Side-chain replacements in a minibinder against SixA

The target was the phosphohistidine phosphatase SixA from Anaerobiospirillum.

Target sequence: MKIIVMRHGDAMFSGGDRILSPRGEQEARLTGMKLASVLNISRIISSPKQRAVRTAEVVRSLLRGRNIPEIEILPELSPEGDTRAVVDFLEATAGKDDNVLLVSHIPQVVNLSYAFCNRDQDFPAFYTAAALVLSRDEGSERFHACNFYQPAGEGEIQDHL

Starting binder sequence: SENYERALKLAFILIRRFRKKFGRKLSKDEKKEVIRDVLRIGKETPDNDKEWRKRIAEYARKFLEQ

Computed backbone of the complex, before any changes:
Amino acid sequence: MKIIVMRHGDAMFSGGDRILSPRGEQEARLTGMKLASVLNISRIISSPKQRAVRTAEVVRSLLRGRNIPEIEILPELSPEGDTRAVVDFLEATAGKDDNVLLVSHIPQVVNLSYAFCNRDQDFPAFYTAAALVLSRDEGSERFHACNFYQPAGEGEIQDHL
Amino acid sequence: SENYERALKLAFILIRRFRKKFGRKLSKDEKKEVIRDVLRIGKETPDNDKEWRKRIAEYARKFLEQ
């Protein structure tokens, strides 16, 4: 099972719930193309905020094949959402072969990343549309961070063993 | 009390997920049963997060199964 923790792209004010900016659209596309090229995403779960939903839609639009997942909304992925509740829900409902994209916000993306994996690793700050890939081997209880994708490239993950 | 709150939150998420997946709202009695079952699993697996996750996953799979 893999979990992809992604921050929404750059957002702008629009008189209500902030929307994804033109720069945010491009950021989501760049990170999404990298994710689509290396992963078979089987579930997409987003915060209800428009900027997160639109980021998820951009990534979804880049997926290929017959079984492209619909976007699930999980209120607990909101910026101040209950991180443990998200972890418990995924552990209860995700299969061993699922690759699950989570689209969320600061600080939740950081909280989720450390809640899934041991604190033996450091990864870069989550700028807009950054995505951390977490992987768990069969029989392991915890995830480990294996890739950090950004619109411009890849970030470095440090192991503290 | 932390385990109680954790289990209660999960029960409500599962109930909300059921409505979205099946297009049917659980009755008040059905909701009480889900909450009772999830809380019971928590009580039966004190300080054993691995066993709690295993049993919760089995319950959730059956509850949300087609």

All structures and outcomes described here were computed, so each verdict reflects a predicted interface and not a measured affinity.

1. The Lys50Arg mutant scored about the same as the starting binder, which remained the working design. Lys50, in the binder's third helix, only grazed target Glu141. Arginine kept the positive charge and also reached target Gly139, but its contact with both residues was marginal.

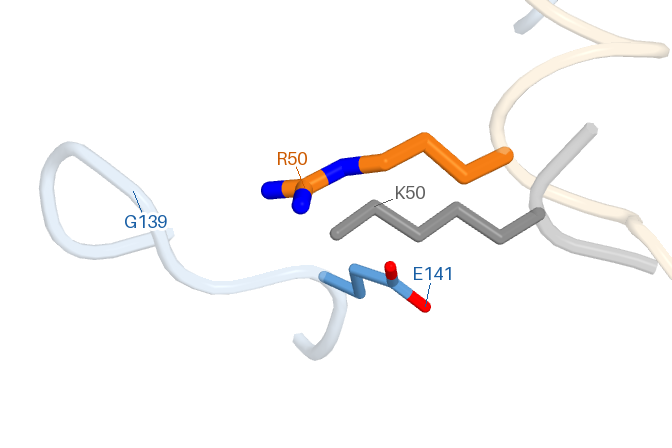
Lys50Arg is shown with target Gly139 and Glu141, with the old side chain in gray, the new one in orange and target residues in blue. Here and below, any dashes link polar atoms that lie close in one sampled model; the text goes by what most predictions agree on, which may be fewer bonds.

2. Arg16Asn, in the binder's first helix, gave a predicted loss and was not kept. Arg16 had rested against target Pro75 and formed a salt bridge with target Glu76. The mutant could not be placed reliably on the target, but a short, neutral asparagine presumably lacked both the reach and the charge to do the same work.

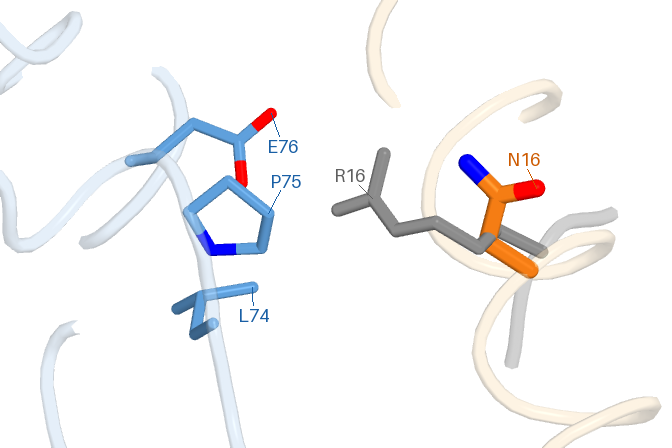
Arg16Asn is shown with target Leu74, Pro75 and Glu76.

3. With Lys9Asn, also in the first helix, predicted affinity decreased. Lys9 had made a salt bridge with Asp82, in a loop of the target. Asparagine can donate hydrogen bonds but cannot form an ion pair, a likely reason for the loss, although the mutant's binding geometry was uncertain. The lysine stayed.

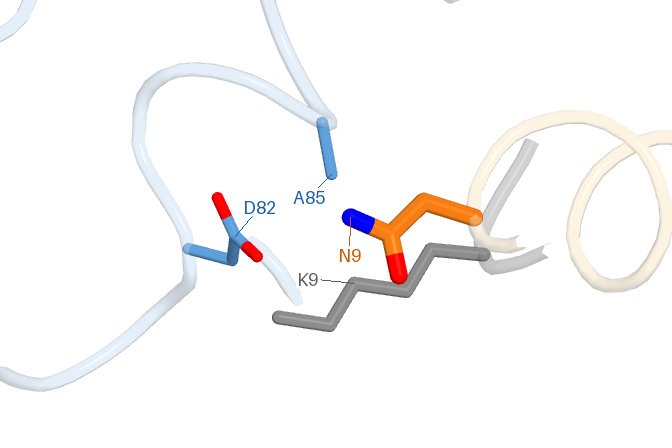
Lys9Asn, laid onto the working design's pose, is shown with target Asp82 and Ala85.

4. The first-helix replacement Ile13His was computed to be unfavorable and was dropped. Ile13 had been seated against target Glu76, Ala85 and Phe89. No dependable arrangement emerged for the mutant, so one can only infer that a flat, polar imidazole suited this partly hydrophobic site less well than a branched aliphatic side chain.

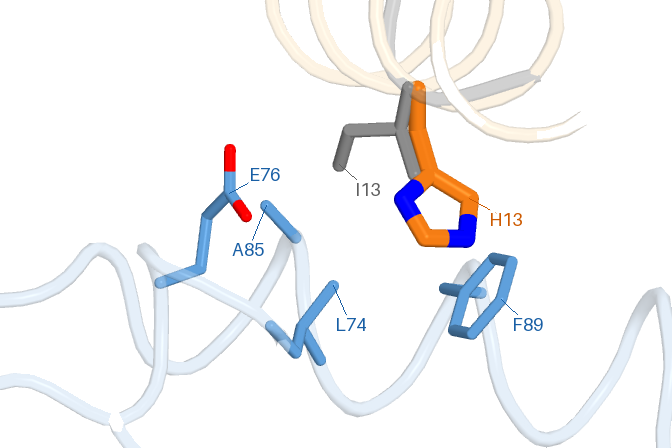
Ile13His, superimposed on the working design's pose, appears with target Leu74, Glu76, Ala85 and Phe89.

5. Lys9Met scored below the working design and was set aside. Methionine is close to lysine in length and flexibility, yet has no charge with which to bridge to target Asp82. Its own contacts could not be established. Taken with the asparagine result, the loss suggested that the positive charge mattered here and that reach alone was insufficient.

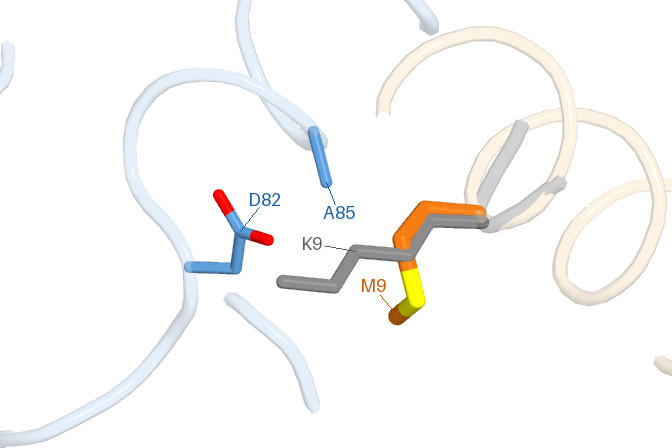
Lys9Met is shown with target Asp82 and Ala85.

6. Predicted affinity decreased with Arg6Lys, near the start of the first helix, and the arginine was retained. Arg6 had formed a salt bridge with target Asp88 while lying against target Arg84, despite their like charges. Lysine preserved the charge, but the mutant had no well-defined docking. The flat guanidinium group may have mattered, since it can both pair with a carboxylate and stack against another arginine.

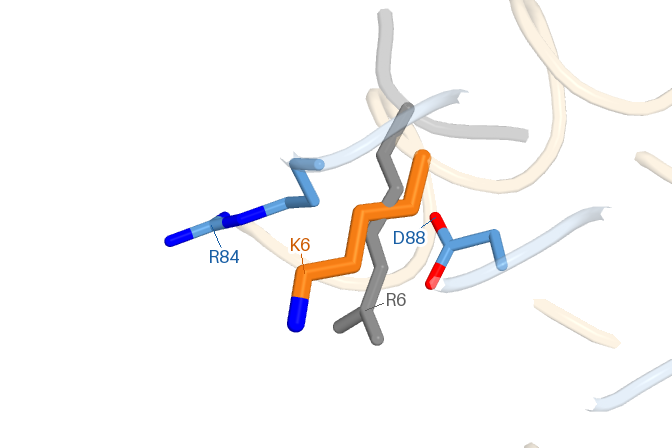
Arg6Lys, laid onto the working design's pose, is shown with target Arg84 and Asp88.

7. Ala57Leu, in the third helix, brought a predicted loss and was discarded. Ala57 had sat against Ala92 in a target helix, and contact between such small residues lets helices approach closely. Leucine may have been too bulky for that spacing, though the modelled complex was too uncertain to demonstrate a clash.

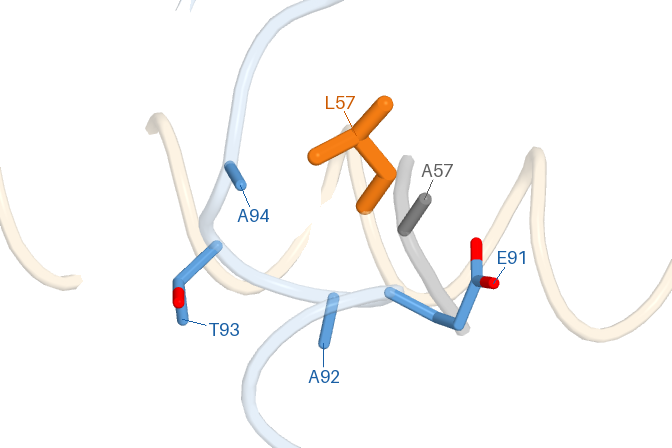
Ala57Leu is shown with target Glu91, Ala92, Thr93 and Ala94.

8. The Arg6Gln mutant scored below the working design, so Arg6 again stayed. A neutral glutamine would avoid any repulsion from target Arg84, but would also give up the salt bridge with target Asp88. The mutant's position on the target was unresolved. Since neither lysine's charge nor glutamine's hydrogen bonding sufficed, the site appeared to favor arginine's combination of charge, length and shape.

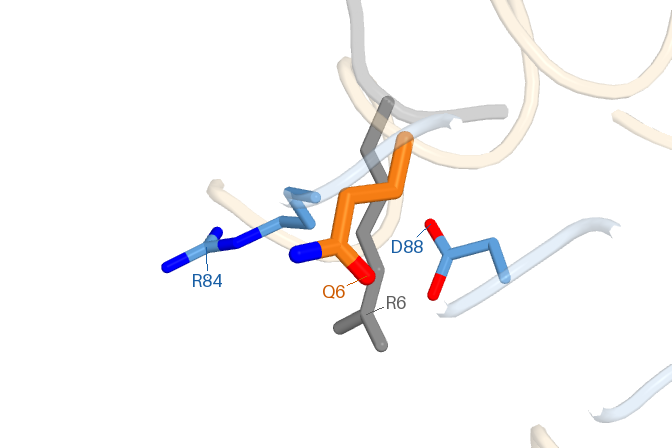
Arg6Gln, superimposed on the working design's pose, appears with target Arg84 and Asp88.

9. Arg53Ala, in the third helix, was computed to be unfavorable and was not carried forward. Arg53 had leaned against target Glu91, a packing contact with no steady salt bridge. Cutting it back to a methyl group probably removed useful contact surface, although there was no trustworthy model of the mutant complex to confirm this.

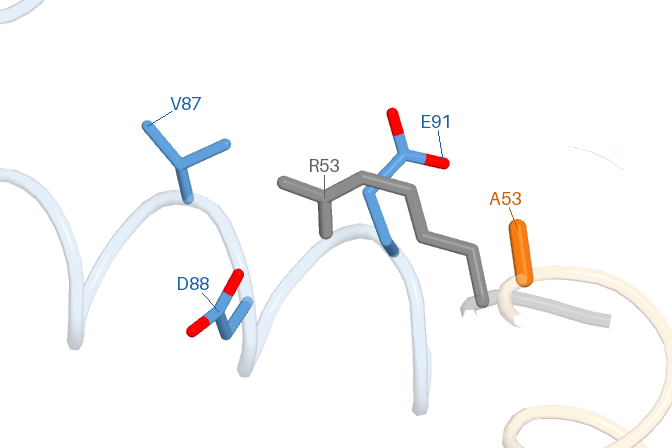
Arg53Ala is shown with target Val87, Asp88 and Glu91.

10. Lys50Leu left predicted affinity essentially unchanged, and the working design kept its lysine. Leucine brushed target Glu141 as lightly as lysine had. With lysine, arginine and leucine all performing alike, a positive charge at binder position 50 seemed to contribute little, even with an acidic residue nearby.

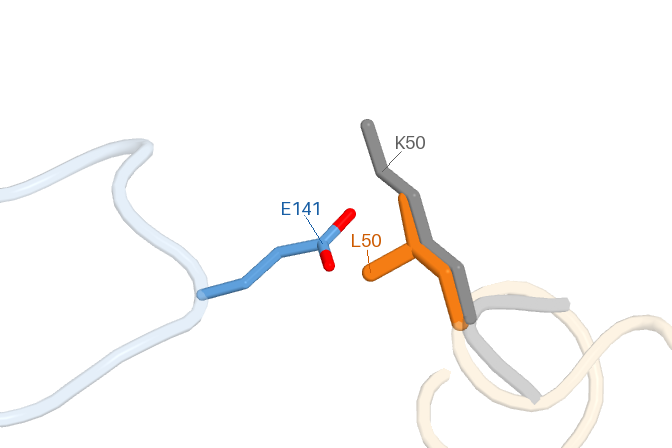
Lys50Leu is shown with target Glu141.

11. Arg53His produced a predicted gain, and this mutant became the working design. Histidine preserved the packing against target Glu91 and also lay against target Asp88, to which it made a hydrogen bond. Elsewhere, binder Ile13 lost its packing with target Ala85, and binder Ala60 loosened from target Ala92. The compact, polar ring apparently gained enough at Asp88 to outweigh those losses.

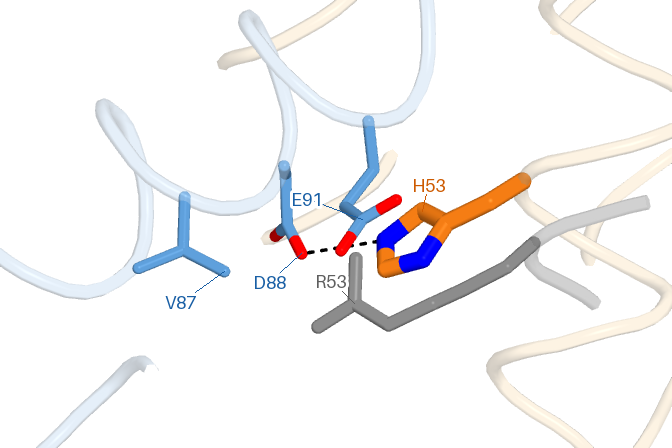
Arg53His is shown with target Val87, Asp88 and Glu91.

12. Ile56Leu, in the third helix, scored far below the new working design and was rejected. Ile56 had fitted against target Ala92, whereas the mutant could not be docked with any certainty. Leucine has the same size and similar hydrophobicity but branches one carbon farther from the backbone, so the result pointed to a close dependence on side-chain shape.

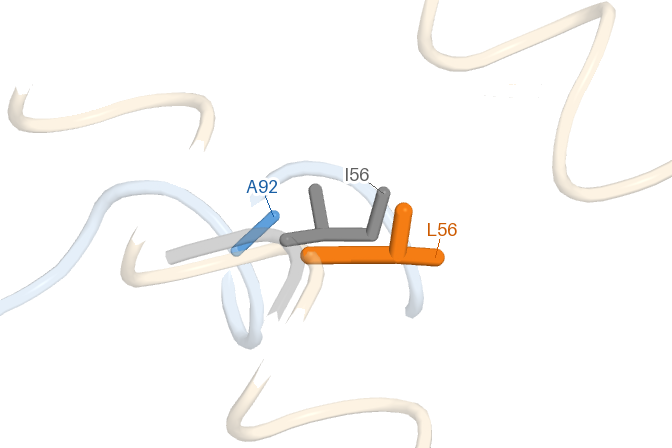
Ile56Leu, laid onto the working design's pose, is shown with target Ala92.

13. Asp29Glu, in the binder's second helix, caused a large predicted loss and was not kept. Asp29 had made no persistent contact with the target, and the mutant yielded no reliable complex. The replacement added only a methylene group and kept the charge, and the contacts did not explain its effect.

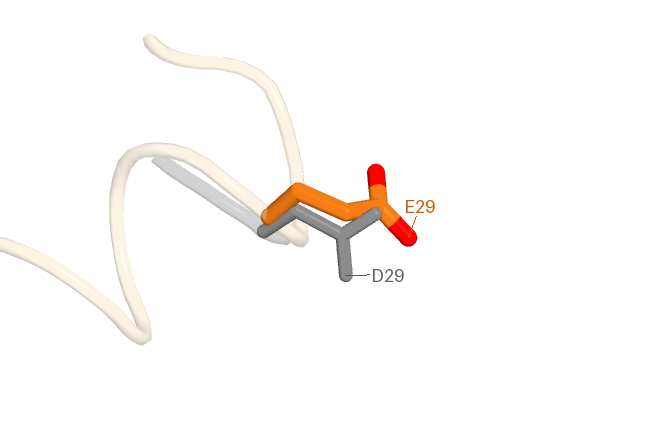
Asp29Glu is laid onto the working design's pose, with no target residue near enough to be drawn.

14. Predicted affinity decreased sharply with Asp47Asn, in a loop of the binder, and the aspartate was retained. Asp47 had no stable partner on the target, and the mutant's placement was uncertain, so the contacts again offered no explanation. Loop aspartates often stabilize turns or the starts of helices, but such a role here was only a possibility.

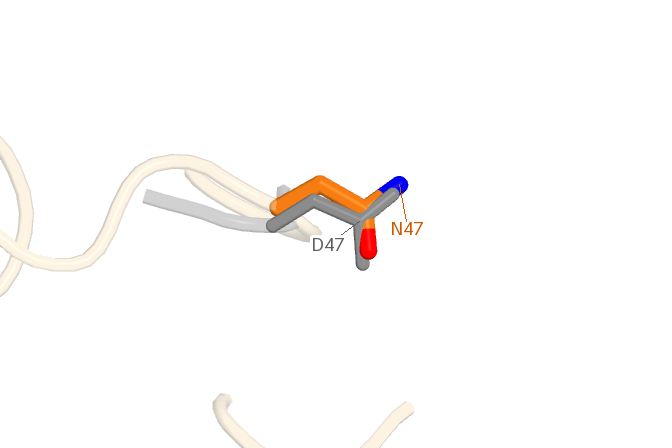
Asp47Asn is superimposed on the working design's pose, with no target residue close enough to appear.

15. Leu10Lys, in the first helix, was computed to be strongly unfavorable and was dropped. Leu10 had made hydrophobic contact with target Phe89, which binder Ile13 and Arg17 also touched. No convincing binding mode was found for the mutant. Lysine would have brought a charge to this nonpolar contact, probably at a considerable cost in desolvation.

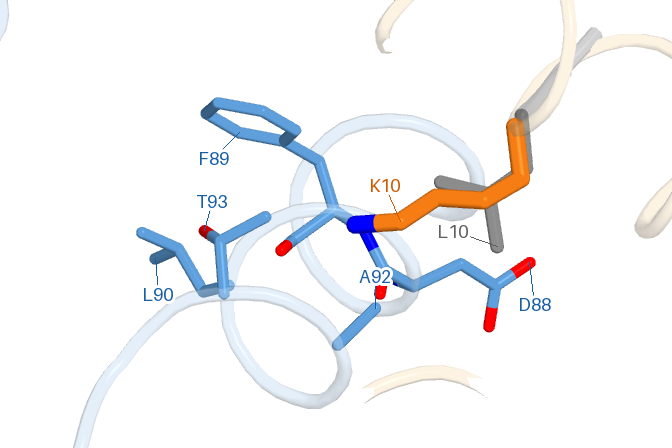
Leu10Lys, laid onto the working design's pose, is shown with target Asp88, Phe89, Leu90, Ala92 and Thr93.

16. The His53Lys mutant scored below the working design, which kept its histidine. Lysine lost the hydrogen bond and packing with target Asp88 and only skimmed target Glu91. Packing returned between binder Ile13 and target Ala85, and between binder Arg17 and target Glu72, without making up the difference. Across the residues tried at position 53, close fit and hydrogen bonding seemed to count for more than positive charge, even beside acidic side chains.

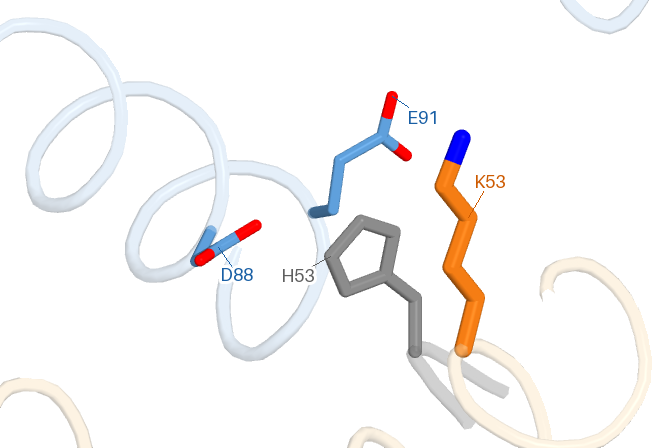
His53Lys is shown with target Asp88 and Glu91.

17. Ala60Val, in the third helix, gave a large predicted gain and joined His53 in the working design. Alanine had made only glancing contact with target Ala92, and valine did the same, so the contacts did not account for the improvement. The extra nonpolar bulk might have improved packing within the binder, but that remained conjecture.

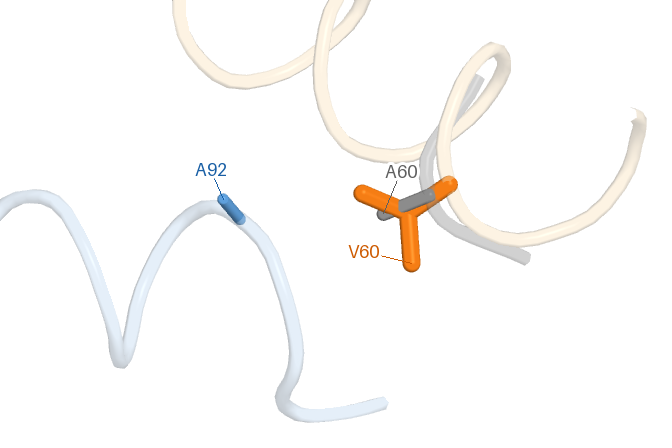
Ala60Val is shown with target Ala92.

18. With Arg17Tyr, in the first helix, predicted affinity increased greatly, and the replacement was kept. Arg17 had lain against target Phe89 and formed a salt bridge with target Glu72, but had also been close to the positive charge of target Arg43. Tyrosine gave up the salt bridge, maintained contact with Phe89 and added packing against target Thr93. Relief of charge repulsion and a better fit of the aromatic ring could both have contributed, and this mutant did not separate the two.

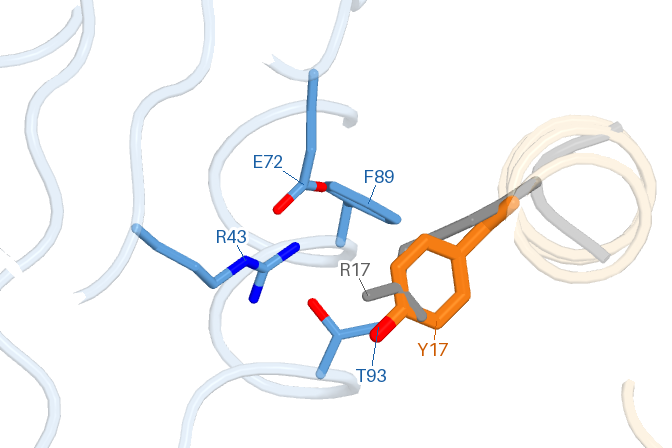
Arg17Tyr is shown with target Arg43, Glu72, Phe89 and Thr93.

The best design overall was Arg17Tyr/Arg53His/Ala60Val, which scored far above the starting binder and had a confidently predicted interface.

Final binder sequence: SENYERALKLAFILIRYFRKKFGRKLSKDEKKEVIRDVLRIGKETPDNDKEWHKRIAEYVRKFLEQ

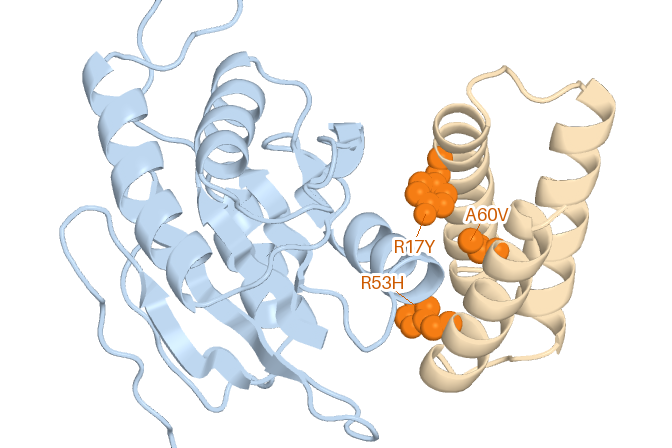
The whole final complex is shown with the target in pale blue, the binder in pale orange and the side chains that differ from the start as orange spheres.

Taken together, the predictions favored a binder whose first helix covered target Phe89 with nonpolar and aromatic side chains. Binder Leu10, Ile13 and Tyr17 did this in the final model, along with Leu14, which was never varied. Charged contacts flanked that patch, with binder Arg6 paired to target Asp88, binder Lys9 to target Asp82 and binder Arg16 to target Glu76. Every neutral replacement tried at those positions was unfavorable, and at position 6 even lysine fell short. A salt bridge was not always worth keeping, however, since tyrosine was much preferred at position 17, where arginine also sat near target Arg43.

On the binder's third helix, the predictions favored close fit to the target helix that carries Asp88, Glu91 and Ala92. Histidine was the best residue tried at binder position 53, where it hydrogen-bonded to Asp88 and lay against Glu91. The binder's beta-branched Ile56 and small Ala57 suited the surface at Ala92. Valine was strongly preferred to alanine at position 60 despite its slight contact, while position 50 accepted either a charged or a nonpolar side chain.

The changes to avoid in the binder, by these predictions, were a charged or polar residue at position 10 or 13, loss of the flanking salt bridges, alanine or lysine at 53, and leucine at 56 or 57. Binder Asp29 and Asp47 were also best left in place, because conservative replacements there brought large predicted losses even though neither residue held a steady contact with the target.